User: The target is a LysR family transcriptional regulator from Methylobacterium, possibly a single domain of it, and the binder is a 69-residue minibinder.

Target sequence: MATIAILIGTQAGARLLAAASEREAALSAETFLLRLPVRTLPAPLWVQCADPAVSGRLTGYLNALQDEQVRERDARVRRA

Starting design: SELEIEKRLKVKSMDEAIDKVNKLIERIMSEGGMILPSFYIRVEDGEIIITLIVLKDGKIRRAKIRIRQ

Predicted structure:
Amino acid sequence: MATIAILIGTQAGARLLAAASEREAALSAETFLLRLPVRTLPAPLWVQCADPAVSGRLTGYLNALQDEQVRERDARVRRA
Amino acid sequence: SELEIEKRLKVKSMDEAIDKVNKLIERIMSEGGMILPSFYIRVEDGEIIITLIVLKDGKIRRAKIRIRQ
Repeated sequence: MATIAILIGTQAGARLLAAASEREAALSAETFLLRLPVRTLPAPLWVQCADPAVSGRLTGYLNALQDEQVRERDARVRRA
Repeated sequence: SELEIEKRLKVKSMDEAIDKVNKLIERIMSEGGMILPSFYIRVEDGEIIITLIVLKDGKIRRAKIRIRQ
């Protein structure tokens, strides 16, 4: 099974991850994002692998998820 | 400080490669470095080549890591 190496990064740090497919890479990167402390968001987020098309799709996906997390956090802060 | 640093890693598995690269990243950050959003990965002649762009002490440096299995 081919392995896709991805490098995911934020201002808080970077991490190399491995996945067997683009789908698995997206899940692994999402897990990484969801474990970041919400107080540190928004953080510029990027994903790189050897295939630029895959890099672009993953980066776009994860930034959309981050935007949702920030909106949910900000909504909670305004009510608290 | 030199603008490029090249590390060559020979590994027995992708897991070993991931571990060593992540430890290098942690070391860079522990020394006050910041990994900039310009990092990238490519494959050349069976080697994985990772280029990290590091900001430290007001200077931008490249850390090129070549990984061979």

How does this design sit on the target?

Reply: The structures and outcomes here all come from a structural model, so they are plausible predictions that remain unconfirmed by experiment.

The binder's first helix lies along a target strand. Its Ile18, Val21, Asn22, Ile25 and Met29 cover the target from Gly13 to Ala18, while its Met14 reaches target Thr3. Binder Asn22 also hydrogen-bonds to the backbone of target Leu16, which binder Ile50 touches too. In a binder loop, Ile35 meets target Ala14, and Pro37 and Phe39 rest against target Trp46. On the following strand, binder Ile41 contacts target Ile6, Leu7 and Cys49.

Each candidate is compared with the baseline, meaning the best design so far.

User: What do F39N and Y40S do together?

Reply: Computed binding goes up sharply, and both mutations enter the baseline. Binder Phe39 lies against target Leu7, Gly9, Trp46 and Gln48, whereas Asn39 keeps only Leu7 and Trp46. Binder Tyr40 grazes target Gln48, and Ser40 has no lasting contact. The loop may settle better with less bulk, since binder Ile35 now reaches target Trp46, but this pair alone cannot show which mutation matters.

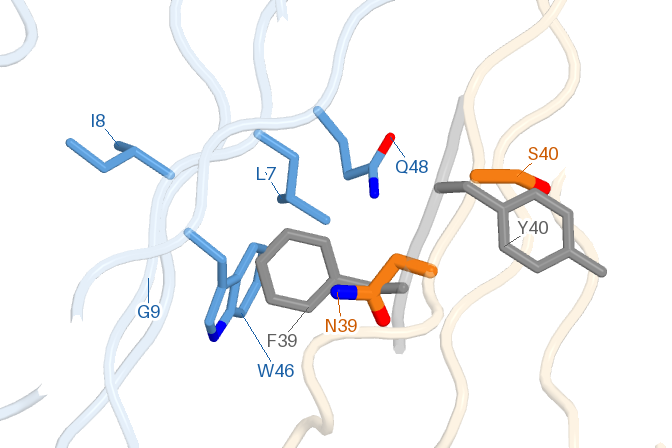
F39N and Y40S near target Leu7, Trp46 and Gln48, with old side chains in gray, new ones in orange and target residues in blue. Each close-up shows one of several predicted models, with close polar atoms joined by dashes; only those that persist from model to model count as bonds in the text.

User: What about N39Q?

Reply: It is predicted to be strongly deleterious, so Asn39 stays. Glutamine carries the same amide on a longer arm and adds a contact with target Gln48, but binder Ile41 loses target Leu7. The extra length may disturb neighboring packing.

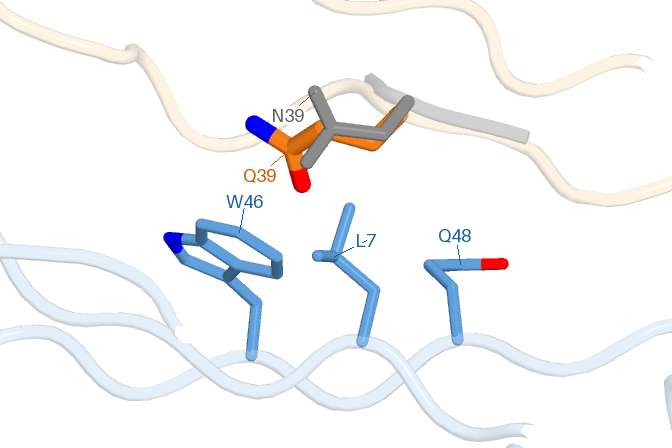
N39Q beside target Leu7, Trp46 and Gln48.

User: And N39S?

Reply: This is expected to enhance affinity, and Ser39 joins the baseline. Serine only brushes target Leu7, Trp46 and Gln48, yet contacts appear elsewhere. Binder Ile41 reaches target Ala5, binder Leu52 meets target Leu7, and binder Glu26 forms a salt bridge with target Arg15. A small residue here probably lets the surrounding surfaces close up.

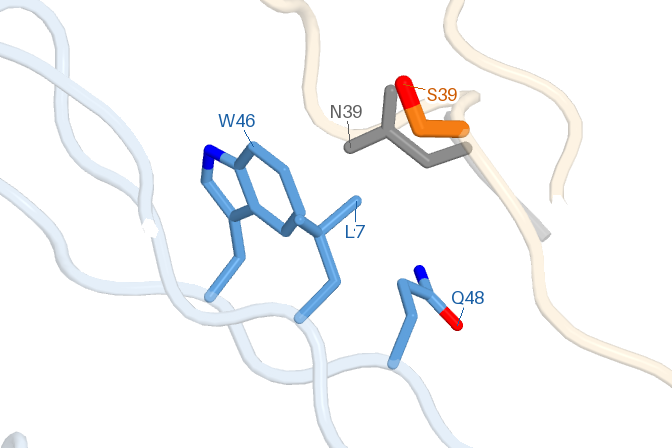
N39S with target Leu7, Trp46 and Gln48.

User: How do I18M and N22M fare in the helix?

Reply: The pair is predicted to be neutral and is not kept. Binder Met18 retains target Leu16 and Ala18 and adds Ala5. Binder Met22 still lies against target Arg15 and Leu16 but lacks asparagine's hydrogen bond to the backbone, and the salt bridge to Arg15 also goes. Added packing may offset the lost polar contacts.

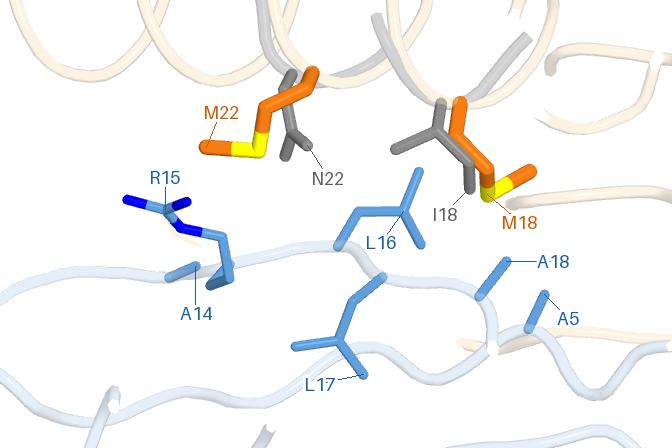
I18M and N22M near target Ala5, Arg15, Leu16 and Ala18.

User: What happens with E26R and S40Y?

Reply: Computed binding hardly moves, and the baseline stands. Binder Arg26 gives up glutamate's salt bridge with target Arg15, while neither serine nor tyrosine at binder position 40 holds a target contact. This suggests that the bridge is dispensable, and that the earlier gain from F39N and Y40S owes more to position 39.

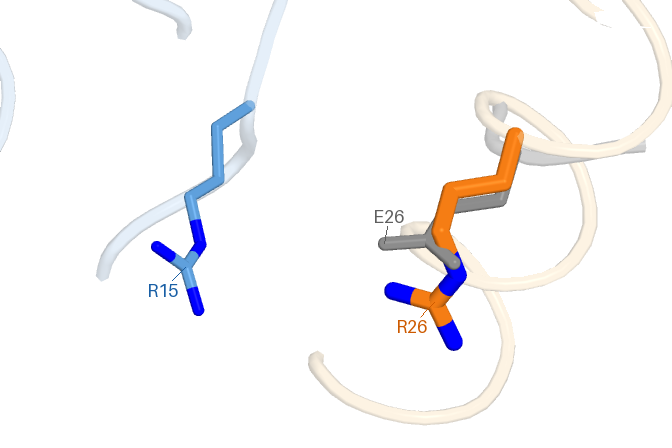
E26R beside target Arg15.

User: What does S39E do?

Reply: It is predicted to diminish binding greatly, so Ser39 remains. Binder Glu39 only skims target Gln48. The baseline's backbone hydrogen bond from binder Pro37 to that glutamine disappears, as does the contact between binder Leu52 and target Leu7. A long, charged side chain seems ill suited to this close, largely nonpolar spot.

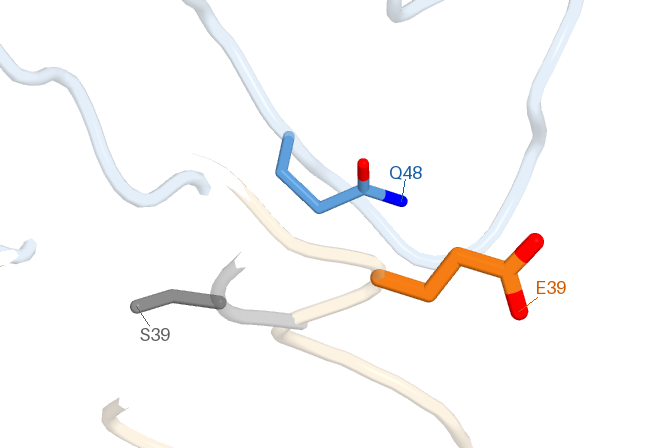
S39E near target Gln48, with the old binder overlaid on the new pose.

User: And M29R, farther along the helix?

Reply: Expected affinity is about the same, and Met29 stays. Arginine preserves the contact with target Gly13 and adds a hydrogen bond to the backbone of target Ala12, while the salt bridge to target Arg15 drops out. Either long side chain can apparently cover this spot.

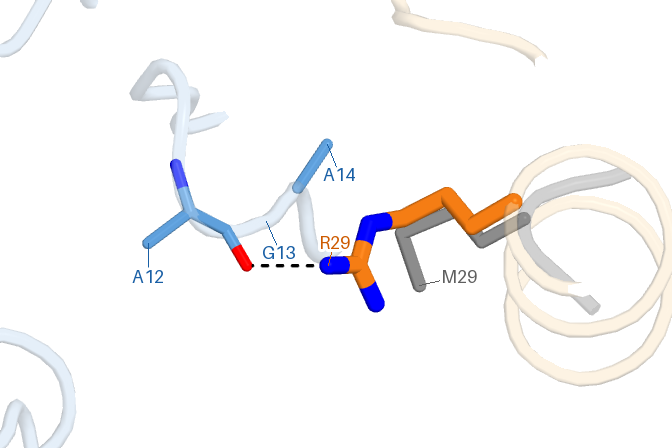
M29R alongside target Ala12, Gly13 and Ala14.

User: How about V11L with P37G?

Reply: The predicted effect is negative, and neither is carried forward. Binder position 11 has no stable target contact with either residue. Binder Pro37 rests on target Trp46, whereas Gly37 makes only glancing contacts, and the hydrogen bonding to target Gln48 shifts to binder Ser38. Binder Ile41 also trades target Ala5 and Ile6 for Gln48. Glycine may loosen the loop, though an effect of V11L cannot be excluded.

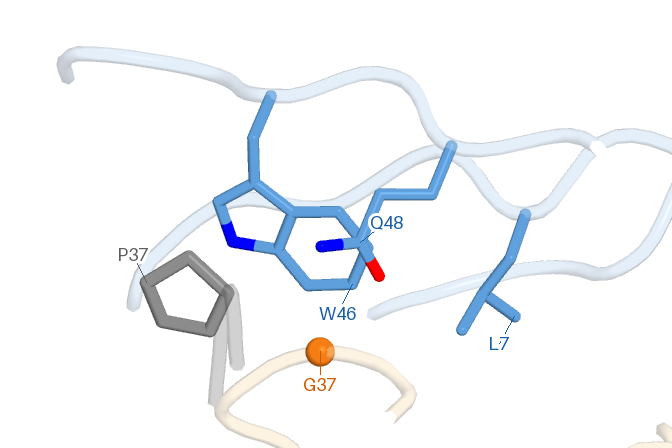
P37G near target Leu7, Trp46 and Gln48.

User: What comes of N22W plus S39V?

Reply: Computed binding goes down steeply, so the baseline is unchanged. Binder Asn22 normally hydrogen-bonds to the target strand, and binder Ser39 sits lightly near target Trp46. Both replacements are bulkier, but this candidate cannot be placed reliably on the target, so there are no new contacts to explain the loss.

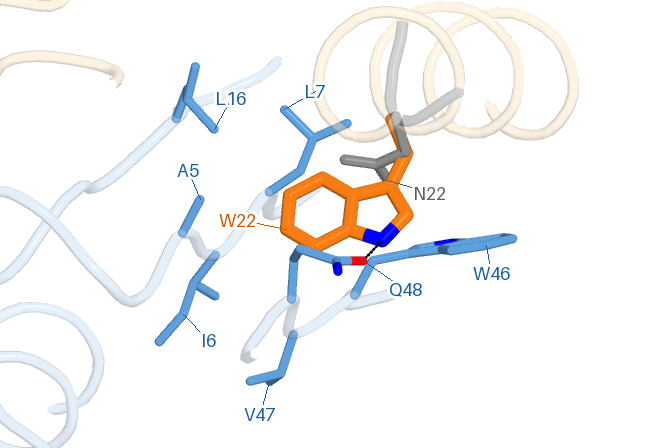
N22W with target residues including Leu7, Leu16 and Trp46, with the old binder overlaid on the new pose.

User: What about S39A?

Reply: It is predicted to be neutral, and serine is retained. Alanine rests against target Trp46 in place of serine's faint contacts, while binder Ile41 loses target Ala5. Small size therefore seems to matter more here than the hydroxyl group.

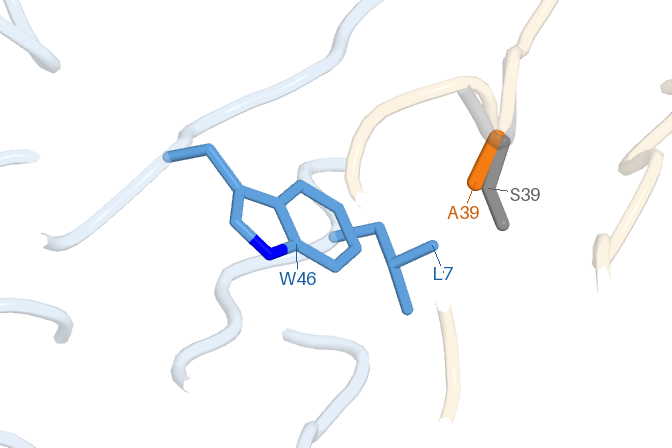
S39A beside target Leu7 and Trp46.

User: And L52F, in the binder's third strand?

Reply: Computed binding holds level, so Leu52 stays. Both side chains contact target Leu7, and binder Ile25 picks up target Arg15. There appears to be room for a larger hydrophobic residue, but no reward for it.

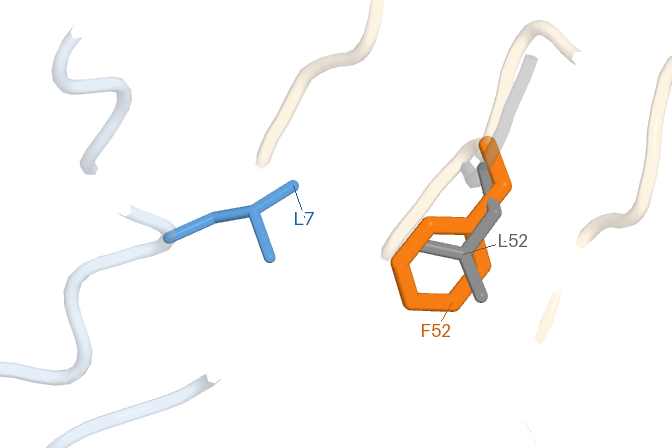
L52F next to target Leu7.

User: What does R42W do in the second strand?

Reply: No real change in affinity is expected, and it is not adopted. Arginine and tryptophan alike only graze target Ala50, which suggests a peripheral position. Binder Asn22 and Glu26 lose their contacts with target Arg15 at no evident cost.

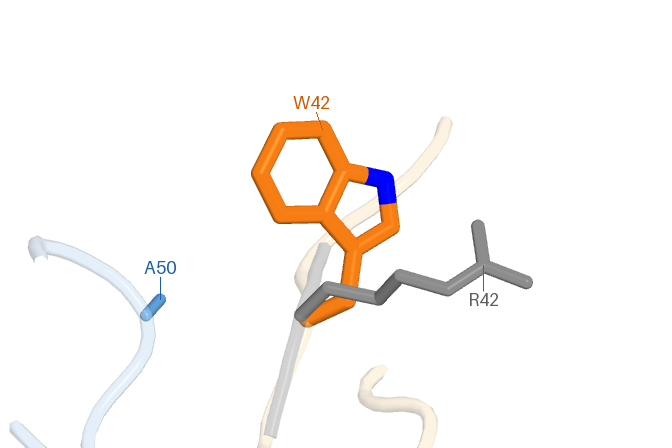
R42W near target Ala50.

User: How does I35K fare in the loop?

Reply: It is expected to reduce affinity severely, and Ile35 stays. Isoleucine spans target Ala14 and Trp46. Lysine keeps Ala14 and gains packing and a backbone-to-backbone hydrogen bond with target Gln11, but leaves Trp46. Binder Ile41 also loses target Ile6. The new bond probably cannot replace hydrophobic cover over the tryptophan.

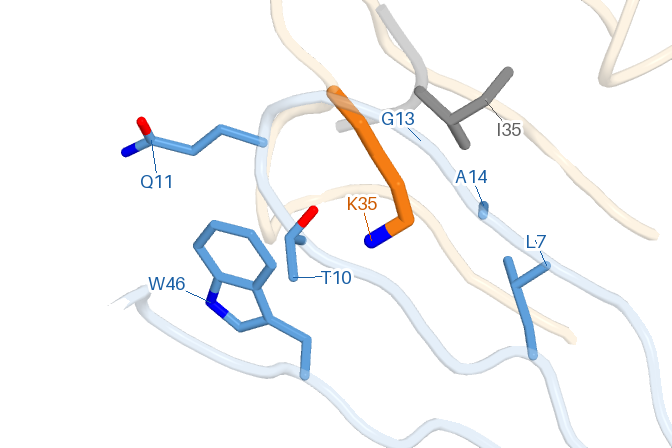
I35K among target Gln11, Ala14 and Trp46.

User: And its neighbor, M34L?

Reply: The predicted effect is negligible, so Met34 remains. Either residue lies against target Gln11, and the other contacts are unchanged, as fits a conservative exchange.

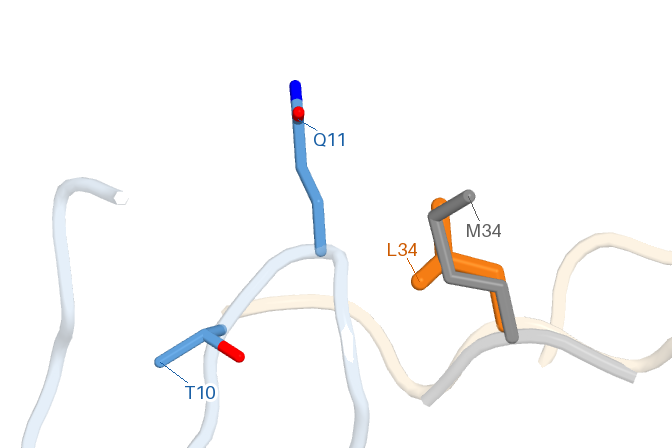
M34L beside target Thr10 and Gln11.

User: What about S40T with I41T?

Reply: This candidate is predicted to diminish binding and is set aside. Binder position 40 still has no regular partner. Binder Ile41 fits against target Ala5, Ile6 and Cys49, and Thr41 replaces that packing with a hydrogen bond to the Ala5 backbone. Lost hydrophobic contact is the likelier cause, although neither mutation is examined alone.

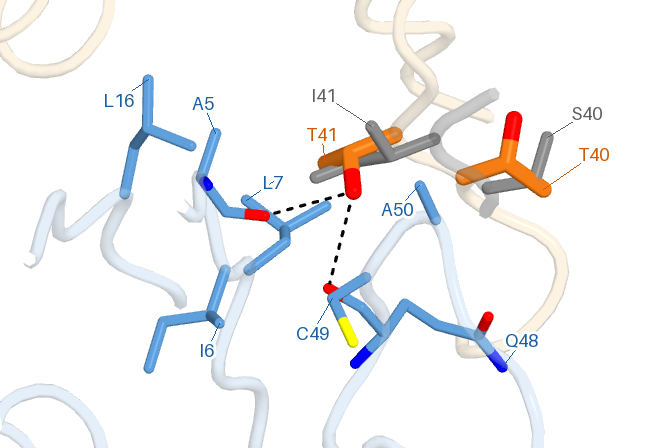
I41T and S40T near target Ala5, Ile6, Gln48 and Cys49.

User: What happens with P37A?

Reply: It is predicted to be neutral, and the baseline keeps proline. Alanine preserves both the contact with target Trp46 and the backbone hydrogen bond to target Gln48. The proline ring thus seems unnecessary, though the glycine candidate hints that having a side chain helps.

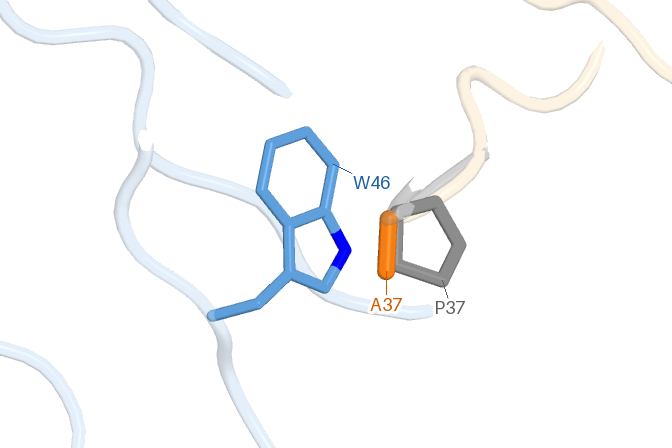
P37A against target Trp46.

User: And I35R?

Reply: The predicted effect is strongly negative, so Ile35 is kept. Arginine hydrogen-bonds to the target backbone at Gly9, Thr10, Gln11 and Gly13, but abandons target Ala14 and Trp46. As with lysine, binder Ile41 loses target Ile6 and the salt bridge to target Arg15 breaks. Both results point to a need for nonpolar packing at binder position 35.

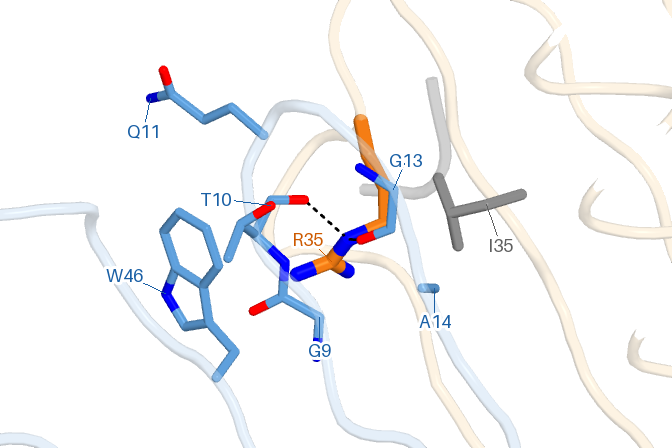
I35R with target Gly9, Thr10, Gln11, Gly13 and Trp46.

User: How do I18S and S39E behave together?

Reply: Computed binding goes down a long way, and neither is kept. Binder Ser18 only brushes target Leu16, Leu17 and Ala18, where isoleucine makes firm contact with Leu16 and Ala18. With binder Glu39, the backbone hydrogen bond from binder Pro37 to target Gln48 is again missing. S39E alone brings a large predicted loss, so this says little about I18S.

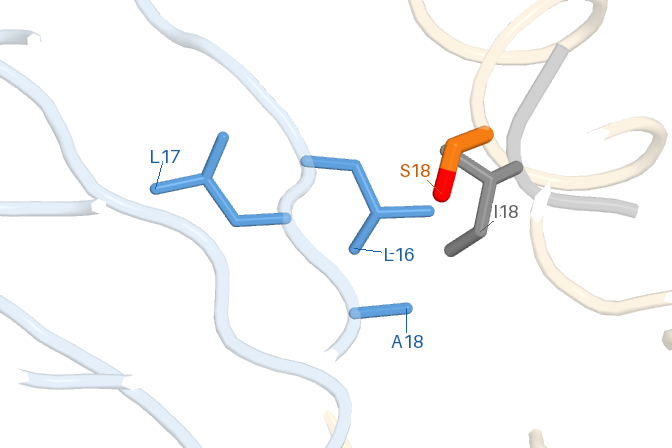
I18S beside target Leu16, Leu17 and Ala18.

User: What about I18E?

Reply: It is predicted to boost binding, and Glu18 enters the baseline. Glutamate keeps the contact with target Ala18 and releases target Leu16, while binder Met14 gains target Ala2 and Ala18. The start of the helix may sit more snugly, but no salt bridge to Glu18 appears, and the contacts do not show whether its charge helps.

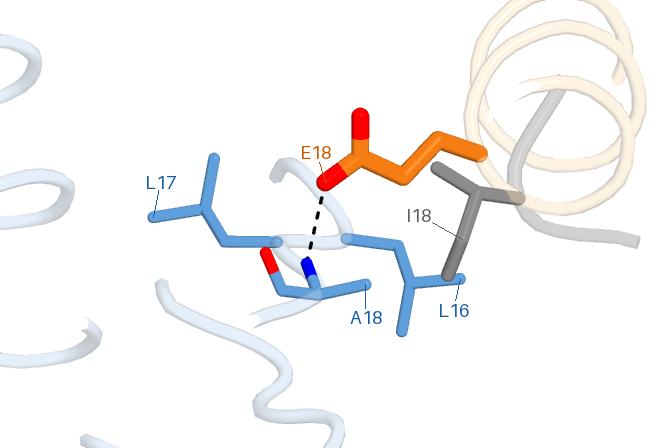
I18E alongside target Leu16, Leu17 and Ala18.

User: Which design comes out best overall?

Reply: The one carrying I18E, F39S and Y40S relative to the start. Its computed binding is far stronger than the starting design's, and its interface is modelled with confidence.

Final design: SELEIEKRLKVKSMDEAEDKVNKLIERIMSEGGMILPSSSIRVEDGEIIITLIVLKDGKIRRAKIRIRQ

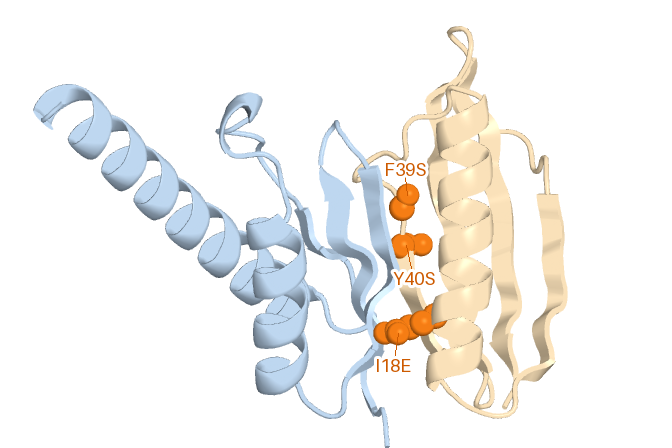
The whole final complex, with the target in pale blue, the binder in pale orange and side chains that differ from the start as orange spheres.

User: So what does this target want from a binder?

Reply: The predictions favor close, mostly hydrophobic packing over two adjoining areas. Along the target strand from Gly13 to Ala18, binder Val21, Ile25 and Ile50 supply nonpolar contacts, though none is varied here, and binder Asn22 bonds to the backbone. Glutamate is preferred to isoleucine at binder position 18, with binder Met14 packing nearby.

Around target Ala5, Leu7 and Trp46, the predictions favor a hydrophobic residue such as isoleucine at binder position 35 and probably at 41, proline or alanine at 37, and leucine or phenylalanine at 52. Binder position 39 does best small, as serine or alanine. Binder positions 26, 29, 34, 40 and 42 appear tolerant of the replacements examined.

The choices to avoid in the binder are long or bulky side chains at 39, lysine or arginine at 35 and, less certainly, glycine at 37 and threonine at 41. Extra hydrogen bonds bring no predicted gain when they come at the expense of that hydrophobic fit.